# Nanobody design against a glutathione-dependent peroxiredoxin

The binder covered a mostly helical surface of a glutathione-dependent peroxiredoxin from Rhodospirillales. Near the target's C-terminus, acidic side chains alternated with hydrophobic patches, and a neighboring helix offered leucine, asparagine and arginine. The binder was a 114-residue nanobody (VHH).

Target sequence: MRGRGDKVPEVTFRLRCDGQWLEKSSAELFQGRTVVVFAVPGAFSSACSGRHLPGYVALARNIKRMGIDEIFCIAVNDAFVMNAWARDQGVEDEVTLLPDGNGDFTRAMGMLVDKSRLGFGQRSWRYSMVVRDGVIARIFVEDRDGGEDPFAVSDAITLLDHLDEEAAVAAAG

Starting nanobody: QVQLVESGGGLVQAEGSLRLSCLVSGDTSNWYFMGWYRQAPGKQREFVARILSDMRIRYADSVRGRFTISKDNSKKTLYLQMGSLQPEDTAVYYCRLLVFHGYWGQGTQVTVSS

This is the structural model for those sequences.
């Protein structure tokens, strides 16, 4: 699947903003920018709502101080669900929720998984990544052998730890 | 205000051991990680070891199995137990702490003679 050194998939996301549909291409989201992406199995689910999204919201300022322009949360959910989830979680500008309701980005990343056993249908595997000018600089994928929904390496603290290590090494000279 | 003071560096023979200490003062109640970096002359500063706030521990490959990081909350001290030291471990060792801001100590010199 896609990993370090690969380009992110070229897709179009359909967002719902202020009662209007808005399309955002991968180029608009990723070109010329350094961004963090984290992907969750779905809006409103317990680990996503209780740990993953809150962690990135809490650390958003620290992460952005490290040279990150934006933090994106991707889920295989439509824009209405993602907007309701943002309101439920009290997210403002810390994290931008990107609805991948058709799974185009997730499938092209190689992260689409069958969650039918839980009644969820097709969803994203849990991962995080740093993307520089559309190229994956680092990716943290949860262990496929770690059970139904492992959550050990894609959290915000692990991501910030990686960014801090890069900065500490680069500053030394 | 957070301050970090390293101690315990010095001259040691190859295969020897040394224990570094980092005394942490100030408000660290919301810390994210604590760790050690090192910088040898003419080289980039490199990661050595780190404890994350959820108690996960990470080591650089070059020190795994030889160094042990730990902390003593009652003494507000971070430790690096260094064993099986080699001349390549010669460097200034820095304590690092991240709360909202990142903090560095002034460093402690470790010199490993052959």
């Amino acid at each position: 699947m896609r990993g370090r050194g690969d380009k992110v998939p070229e897709v179009t996301f359909r967002l719902r903003c202020d009662g209007q549909w808005l399309e955002k291409s991968s180029a608009e989201l990723f070109q010329g920018r350094t961004v963090v992406v984290f992907a969750v199995p779905g809006a409103f689910s317990s680990a996503c709502s209780g740990r993953h999204l809150p962690g990135y919201v809490a650390l958003a300022r620290n992460i952005k101080r490290m040279g990150i322009d934006e933090i994106f949360c991707i889920a295989v959910n439509d824009a209405f669900v993602m907007n309701a989830w943002a309101r439920d979680q009290g997210v403002e500008d810390e994290v931008t929720l990107l609805p991948d309701g058709n799974g185009d980005f997730t499938r092209a990343m190689g992260m689409l998984v069958d969650k039918s056993r839980l009644g969820f249908g097709q969803r994203s595997w849990r991962y995080s990544m740093v993307v520089r000018d559309g190229v994956i600089a680092r990716i943290f994928v949860e262990d496929r052998d770690g059970g139904e929904d492992p959550f050990a390496v894609s959290d915000a603290i692990t991501l910030l730890d990686h960014l801090d290590e890069e900065a500490a090494v680069a500053a030394a000279g | 205000q957070v301050q970090l003071v390293e101690s315990g560096g010095g001259l040691v023979q190859a295969e020897g051991s040394l224990r570094l200490s980092c005394l942490v003062s100030g408000d660290t109640s919301n810390w994210y990680f604590m760790g050690w970096y090192r910088q040898a002359p003419g080289k980039q500063r490199e990661f050595v070891a780190r404890i994350l706030s959820d108690m996960r521990i990470r080591y650089a490959d070059s020190v795994r199995g030889r160094f042990t990081i730990s902390k003593d909350n009652s003494k507000k001290t971070l430790y690096l137990q260094m064993g099986s030291l080699q001349p390549e471990d010669t460097a200034v060792y820095y304590c690092r702490l991240l709360v909202f801001h990142g903090y560095w100590g002034q460093g402690t010199q470790v010199t490993v003679s052959s």

Numbering runs sequentially along each chain and follows no antibody scheme. All structures and outcomes here are model predictions, unverified by experiment.

At the start, binder Arg50, Arg56, Arg58 and Arg96 formed salt bridges with target Asp155, Asp161, Asp164 and Glu165. The nanobody's CDR3 loop reached target Asn62 and Arg65, while its framework lay against target residues from Glu165 to Ala172. Every swap below was made in the binder, on the best design so far.

## Trial 1

Phe33Met and Phe100Asp greatly improved predicted affinity over the starting design. In CDR1, Phe33 had packed against target Leu160, Asp161 and Asp164, whereas Met33 only grazed the two aspartates. In CDR3, Phe100 had lain against target Arg61 and Arg65, with backbone hydrogen bonds to Asn62 and Arg65; Asp100 just brushed the latter two.

Binder Arg96 gained packing on target Ala168, and binder Leu98 on target Asp164. Shedding two rings may have let these neighbors settle closer, but the lighter contacts did not readily explain so large a gain. Both swaps were carried forward.

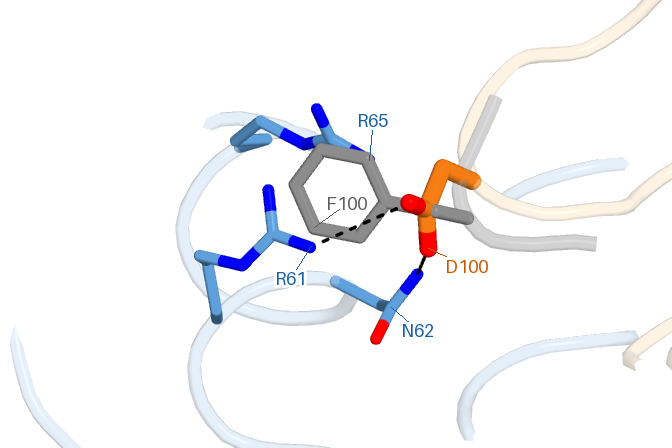
Phe100Asp beside target Arg61, Asn62 and Arg65, with the old side chain gray, the new one orange and target residues blue. Only one of the repeated predictions is pictured each time, with dashes for its possible hydrogen bonds; the description keeps to bonds found in a majority of the models.

## Trial 2

For this binder, Tyr32His, Arg96Ser, Val99Thr and Asp100Glu were predicted to hinder binding severely. The variant could not be placed reliably on the target. Binder Tyr32 had covered target Leu59 and Leu160, and Arg96 had paired with target Asp164, while positions 99 and 100 made only faint contact. Serine cannot supply that salt bridge, a plausible cost, though any of the swaps could have contributed. None was kept.

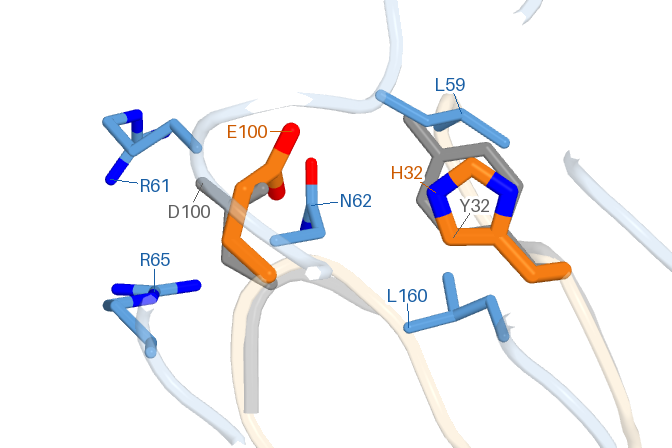
Tyr32His and Asp100Glu on the earlier pose, near target Leu59, Asn62, Arg65 and Leu160.

## Trial 3

The effect of Leu52Phe, Arg96Lys, Asp100Glu and His101Ser on predicted binding was strongly unfavorable, and no dependable pose emerged. In CDR2, Leu52 had fitted against target Ile157 and Asp161, where a rigid ring may have been too bulky. Lysine preserved the charge facing target Asp164 but lacked arginine's broad hydrogen-bonding head. Binder His101 had scarcely reached target Arg65. The set was dropped.

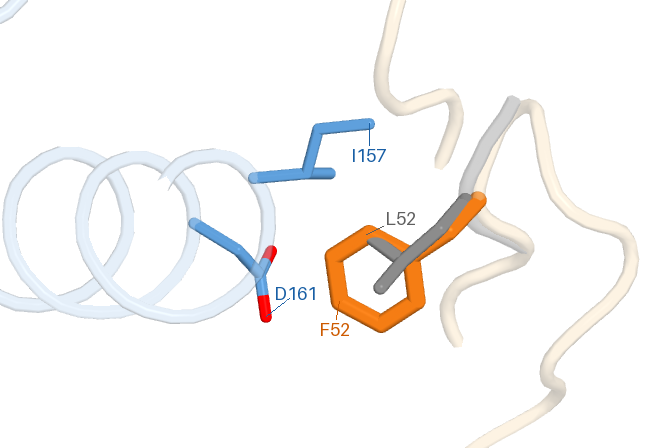
Leu52Phe on the earlier pose, beside target Ile157 and Asp161.

## Trial 4

With Tyr32Arg, Leu52Trp, Arg58Tyr and Asp100Glu, predicted affinity fell far below the best design so far. The binding arrangement was uncertain, so the old contacts gave the only clues. The swaps put a charge where binder Tyr32 had covered two target leucines, added bulk beside target Ile157, and removed binder Arg58's salt bridge with target Glu165. All were discarded.

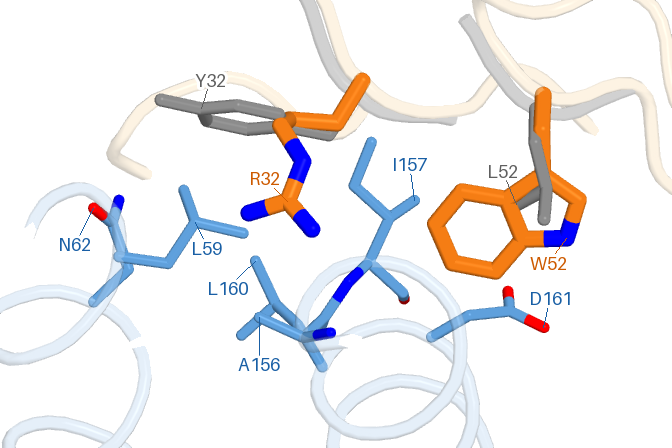
Leu52Trp and Tyr32Arg on the earlier pose, near target Leu59, Ile157, Leu160 and Asp161.

## Trial 5

Tyr32Leu, Met33Arg, Arg56Glu and Val99Phe were expected to hinder binding badly, leaving no convincing pose. Binder Arg56 had made a salt bridge with target Asp155 and hydrogen bonds to Thr158 and the Ala152 backbone. Glutamate would put a negative charge in that acidic spot, making it a likely culprit, although the three accompanying swaps prevented a firm assignment. The variant was set aside.

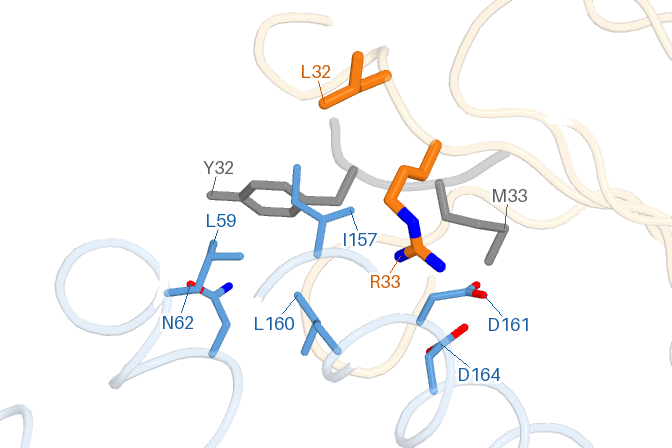
Met33Arg and Tyr32Leu on the earlier pose, near target Leu59, Leu160, Asp161 and Asp164.

## Trial 6

Arg56His, Leu98Ser and Asp100Val had a sharply unfavorable effect on modelled binding, and the nanobody shifted on the target. His56 packed against target Ile157 in place of arginine's three polar interactions. Ser98 hydrogen-bonded to target Asp164 but gave up leucine's packing there and on Leu160. Val100 touched target Met66 and made a backbone hydrogen bond with Arg65.

Other contacts were reshuffled, with binder Tyr32 leaving target Leu160 and binder Phe47 leaving target Glu165. The new interactions apparently could not replace the old ones, and the swaps were not retained.

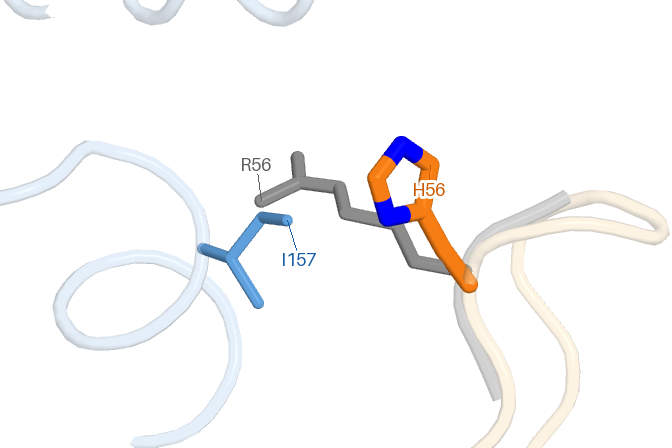
Arg56His beside target Ile157, with the old binder laid onto the new pose.

## Trial 7

Leu52Arg and Asp54Lys greatly diminished predicted affinity, and the complex had no well-defined arrangement. Binder Asp54 had sat near the like-charged target Asp155, so lysine looked reasonable on charge alone. However, Arg52 replaced a compact contact on target Ile157, and both swaps added positive charge to an already arginine-rich CDR2. Crowding or repulsion within the loop may have outweighed any attraction. Neither was kept.

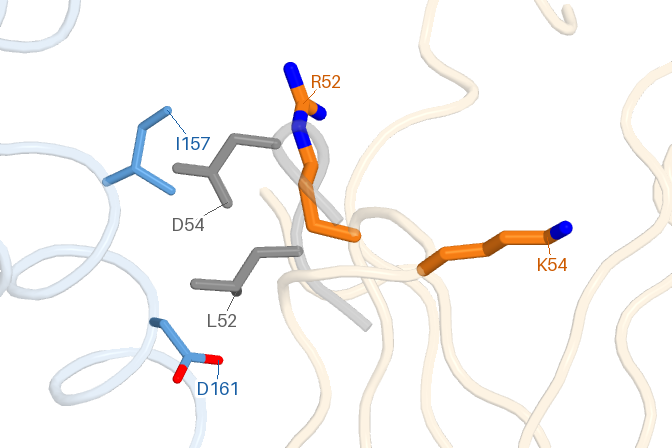
Leu52Arg and Asp54Lys on the earlier pose, near target Ile157 and Asp161.

## Trial 8

For this binder, Trp31Ile, Leu52Thr, Val99Ser and His101Leu were predicted to help binding. Thr52 stayed on target Ile157 while releasing Asp161, suggesting that a small branched side chain was enough there. Ser99 made a backbone hydrogen bond to target Asn62, which valine had only skimmed. Position 31 had no stable contact before or after, and Leu101 lost histidine's faint touch on target Arg65.

Binder Met33 gained packing on target Leu160, while binder Arg96 lost it on target Ala168. No swap could be credited alone, and all four entered the best design so far.

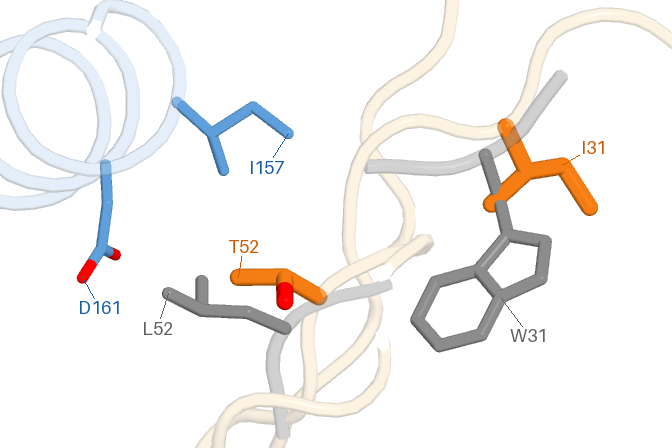
Leu52Thr and Trp31Ile, with target Ile157 and Asp161.

## Trial 9

The computed effect of Arg50Thr, Arg58Gln and Asp100Glu was very unfavorable for binding, with no trustworthy pose. Binder Arg50 and Arg58 had both paired with target Asp161, and Arg58 also with Glu165. Neutral replacements probably left this acidic stretch without partners. Binder Asp100, by then hydrogen-bonded through the backbone to target Arg65, also changed and may have shared the blame. The swaps were dropped.

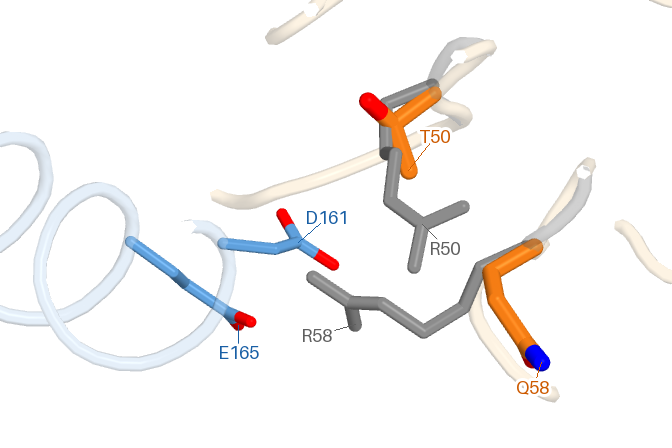
Arg58Gln and Arg50Thr on the earlier pose, beside target Asp161 and Glu165.

## Trial 10

Met34Ile, Ser53Ile and Gly102Pro raised predicted affinity above the best design so far. Ile53 packed on target Ile157, which serine had hardly reached, a natural pairing of hydrophobic side chains. Positions 34 and 102 made no lasting target contact, so any contribution was probably indirect, perhaps through proline stiffening CDR3.

Binder Met33, Tyr37 and Arg96 gained packing on target Asp164, Val169 and Ala168, respectively, while binder Arg45 lost its hydrogen bond to the target Ala168 backbone. All three swaps were carried forward.

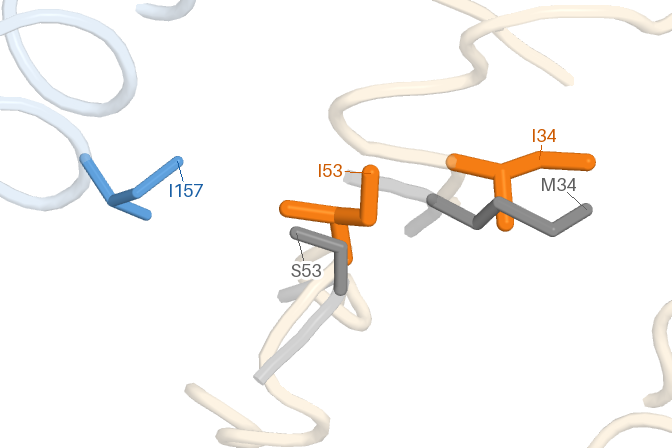
Ser53Ile and Met34Ile, with target Ile157.

## Trial 11

Arg56Ser, Arg96Asn and Leu98Phe were predicted to hinder binding heavily, and the nanobody found no reliable placement. Two salt-bridge partners were removed at once, those of target Asp155 and Asp164. Phenylalanine may also have crowded the space where binder Leu98 had met target Leu160 and Asp164. None was retained.

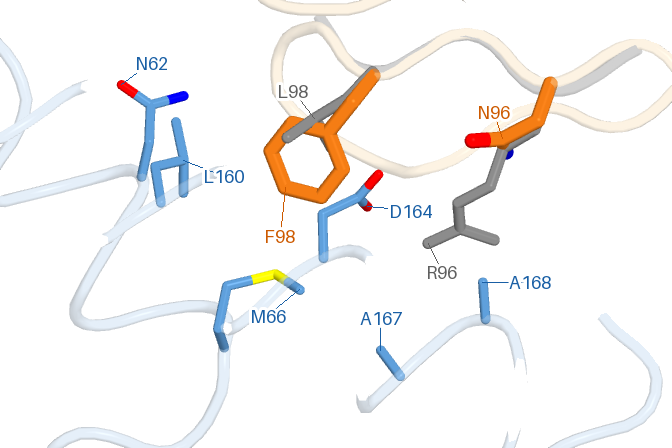
Leu98Phe and Arg96Asn on the earlier pose, near target Leu160, Asp164 and Ala168.

## Trial 12

Met33Tyr, Thr52Arg, Ile53Asn and Asp100Arg proved strongly unfavorable for predicted binding. Polar contacts nevertheless grew. Tyr33 hydrogen-bonded to target Asp164, and Arg52 bonded to target Asp155 and Thr158 while still touching Ile157. Arg100 had backbone hydrogen bonds to target Asn62 as well as Arg65.

Packing suffered, however. Binder positions 32 and 33 both lost target Leu160, Tyr32 also left target Asn62, Asn53 only grazed target Ile157, and binder Tyr37 left target Val169. That coverage was plausibly worth more than the added bonds. The variant was discarded.

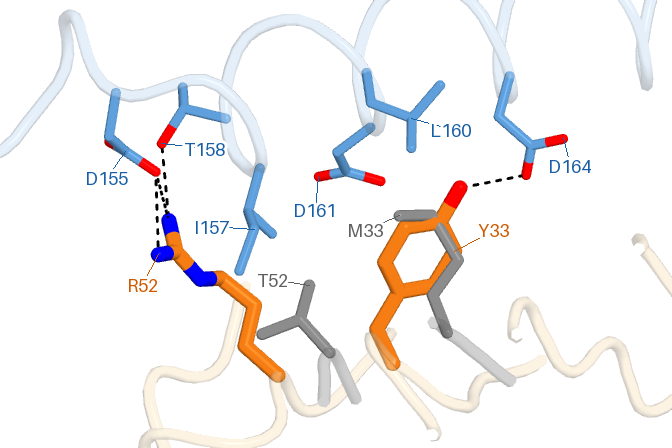
Met33Tyr and Thr52Arg beside target Asp155, Ile157, Thr158, Leu160 and Asp164.

## Trial 13

Tyr32Glu, Arg58Ser and Leu98His cut predicted affinity steeply and left the pose uncertain. Binder Tyr32 and Leu98 had both covered target Leu160, which would now face charged or polar groups. Serine also removed binder Arg58's salt bridges to target Asp161 and Glu165. Either loss could have mattered, and the set was dropped.

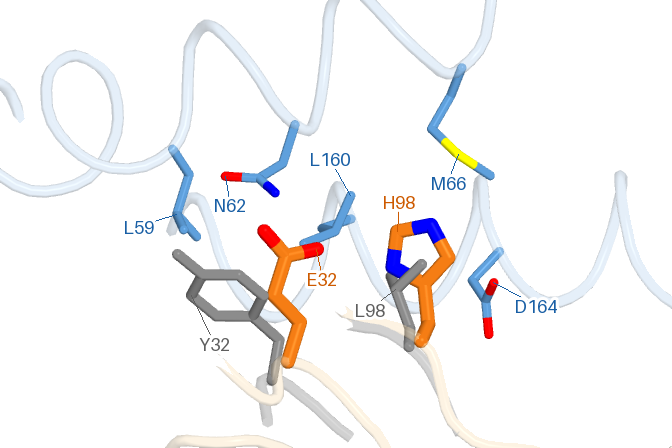
Leu98His and Tyr32Glu on the earlier pose, near target Leu59, Leu160 and Asp164.

## Trial 14

For this binder, Arg56Phe, Asp100Asn and Leu101Phe were expected to hinder binding greatly. No credible pose was obtained. A phenyl ring could not reproduce binder Arg56's bonds to target Ala152, Asp155 and Thr158. The other swaps removed a negative charge and added bulk near target Arg65, with unknown separate effects. None was kept.

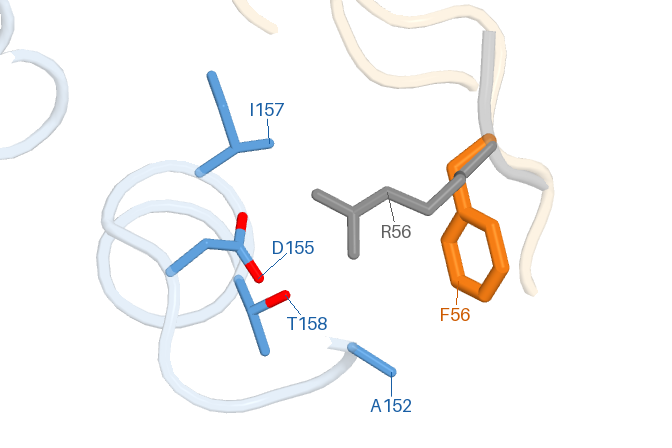
Arg56Phe on the earlier pose, near target Ala152, Asp155, Ile157 and Thr158.

## Trial 15

Tyr32Thr and Ser99Asn were roughly neutral for predicted binding. Thr32 only brushed target Leu59, Asn62 and Leu160, where tyrosine had packed, while Asn99 restored a backbone hydrogen bond to target Asn62 that had faded with serine. Binder Asp54 gained packing on target Ile157, and binder Arg56 lost its bond to the target Ala152 backbone. Gains and losses may have cancelled, and the ring at position 32 appeared dispensable in this combination. The best design so far stayed unchanged.

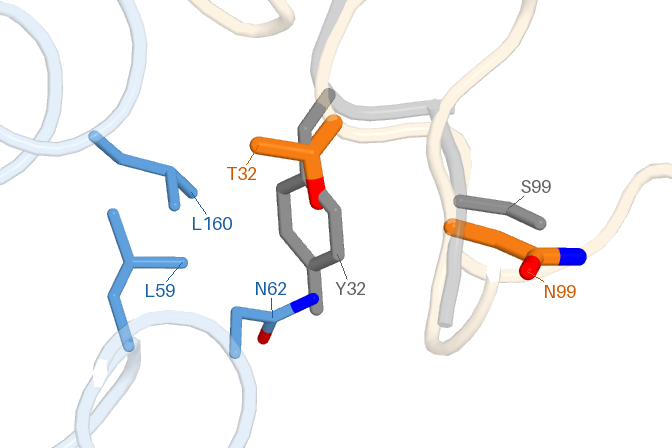
Tyr32Thr and Ser99Asn beside target Leu59, Asn62 and Leu160.

## Trial 16

With Ile53Gly and Asp54Glu, predicted affinity dropped far below the best design so far. Neither new residue held a steady target contact, so the packing on target Ile157 at this spot vanished, as did the close approach to target Asp155.

Binder Arg50 gained a salt bridge with target Asp164 but lost packing on Asp161. Binder Tyr32 hydrogen-bonded to target Asn62, and binder Arg56 lost its bond to target Ala152. Glycine may have loosened CDR2 besides removing a hydrophobic contact. Both swaps were discarded.

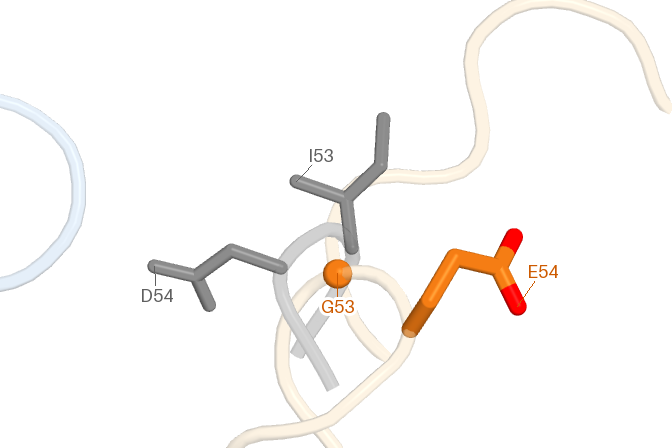
Asp54Glu and Ile53Gly, with the old binder laid onto the new pose.

## What the predictions favor

The overall best design came from trial 10 and included the swaps from trials 1 and 8. Its interface was modelled with confidence, and its predicted binding was far better than the starting design's.

Final nanobody: QVQLVESGGGLVQAEGSLRLSCLVSGDTSNIYMIGWYRQAPGKQREFVARITIDMRIRYADSVRGRFTISKDNSKKTLYLQMGSLQPEDTAVYYCRLLSDLPYWGQGTQVTVSS

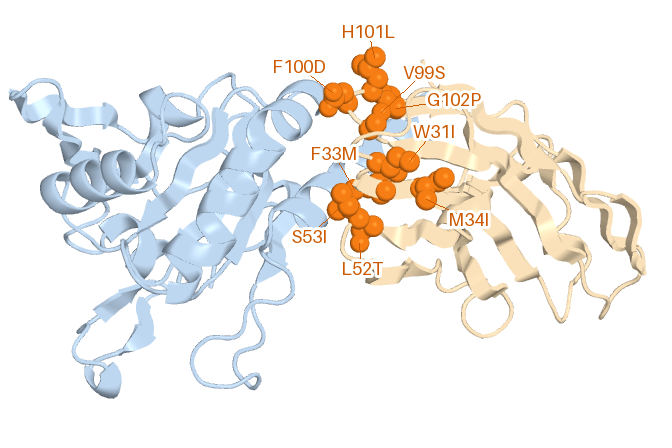
The final complex, with the target pale blue, the binder pale orange and side chains that differ from the start as orange spheres.

The predictions favored arginines at binder positions 50, 56, 58 and 96, facing target Asp155, Asp161, Asp164 and Glu165. Every variant that replaced one fared much worse, though always alongside other swaps.

Between those charges, they favored close packing by modest side chains: binder Met33 and Leu98 on target Leu160, and binder Thr52 and Ile53 on target Ile157. Binder Tyr32 covered target Leu59, Asn62 and Leu160, although threonine was tolerated alongside Asn99. Framework Tyr37, Arg45, Phe47 and Trp104 covered the target from Glu165 to Ala172 and were never varied. Aspartate was the favored residue at binder position 100, near target Arg65, but its replacements were never tested alone.

On this evidence, a binder should avoid losing those arginines, placing rings or arginine at position 52, and trading coverage of target Ile157 and Leu160 for extra polar bonds.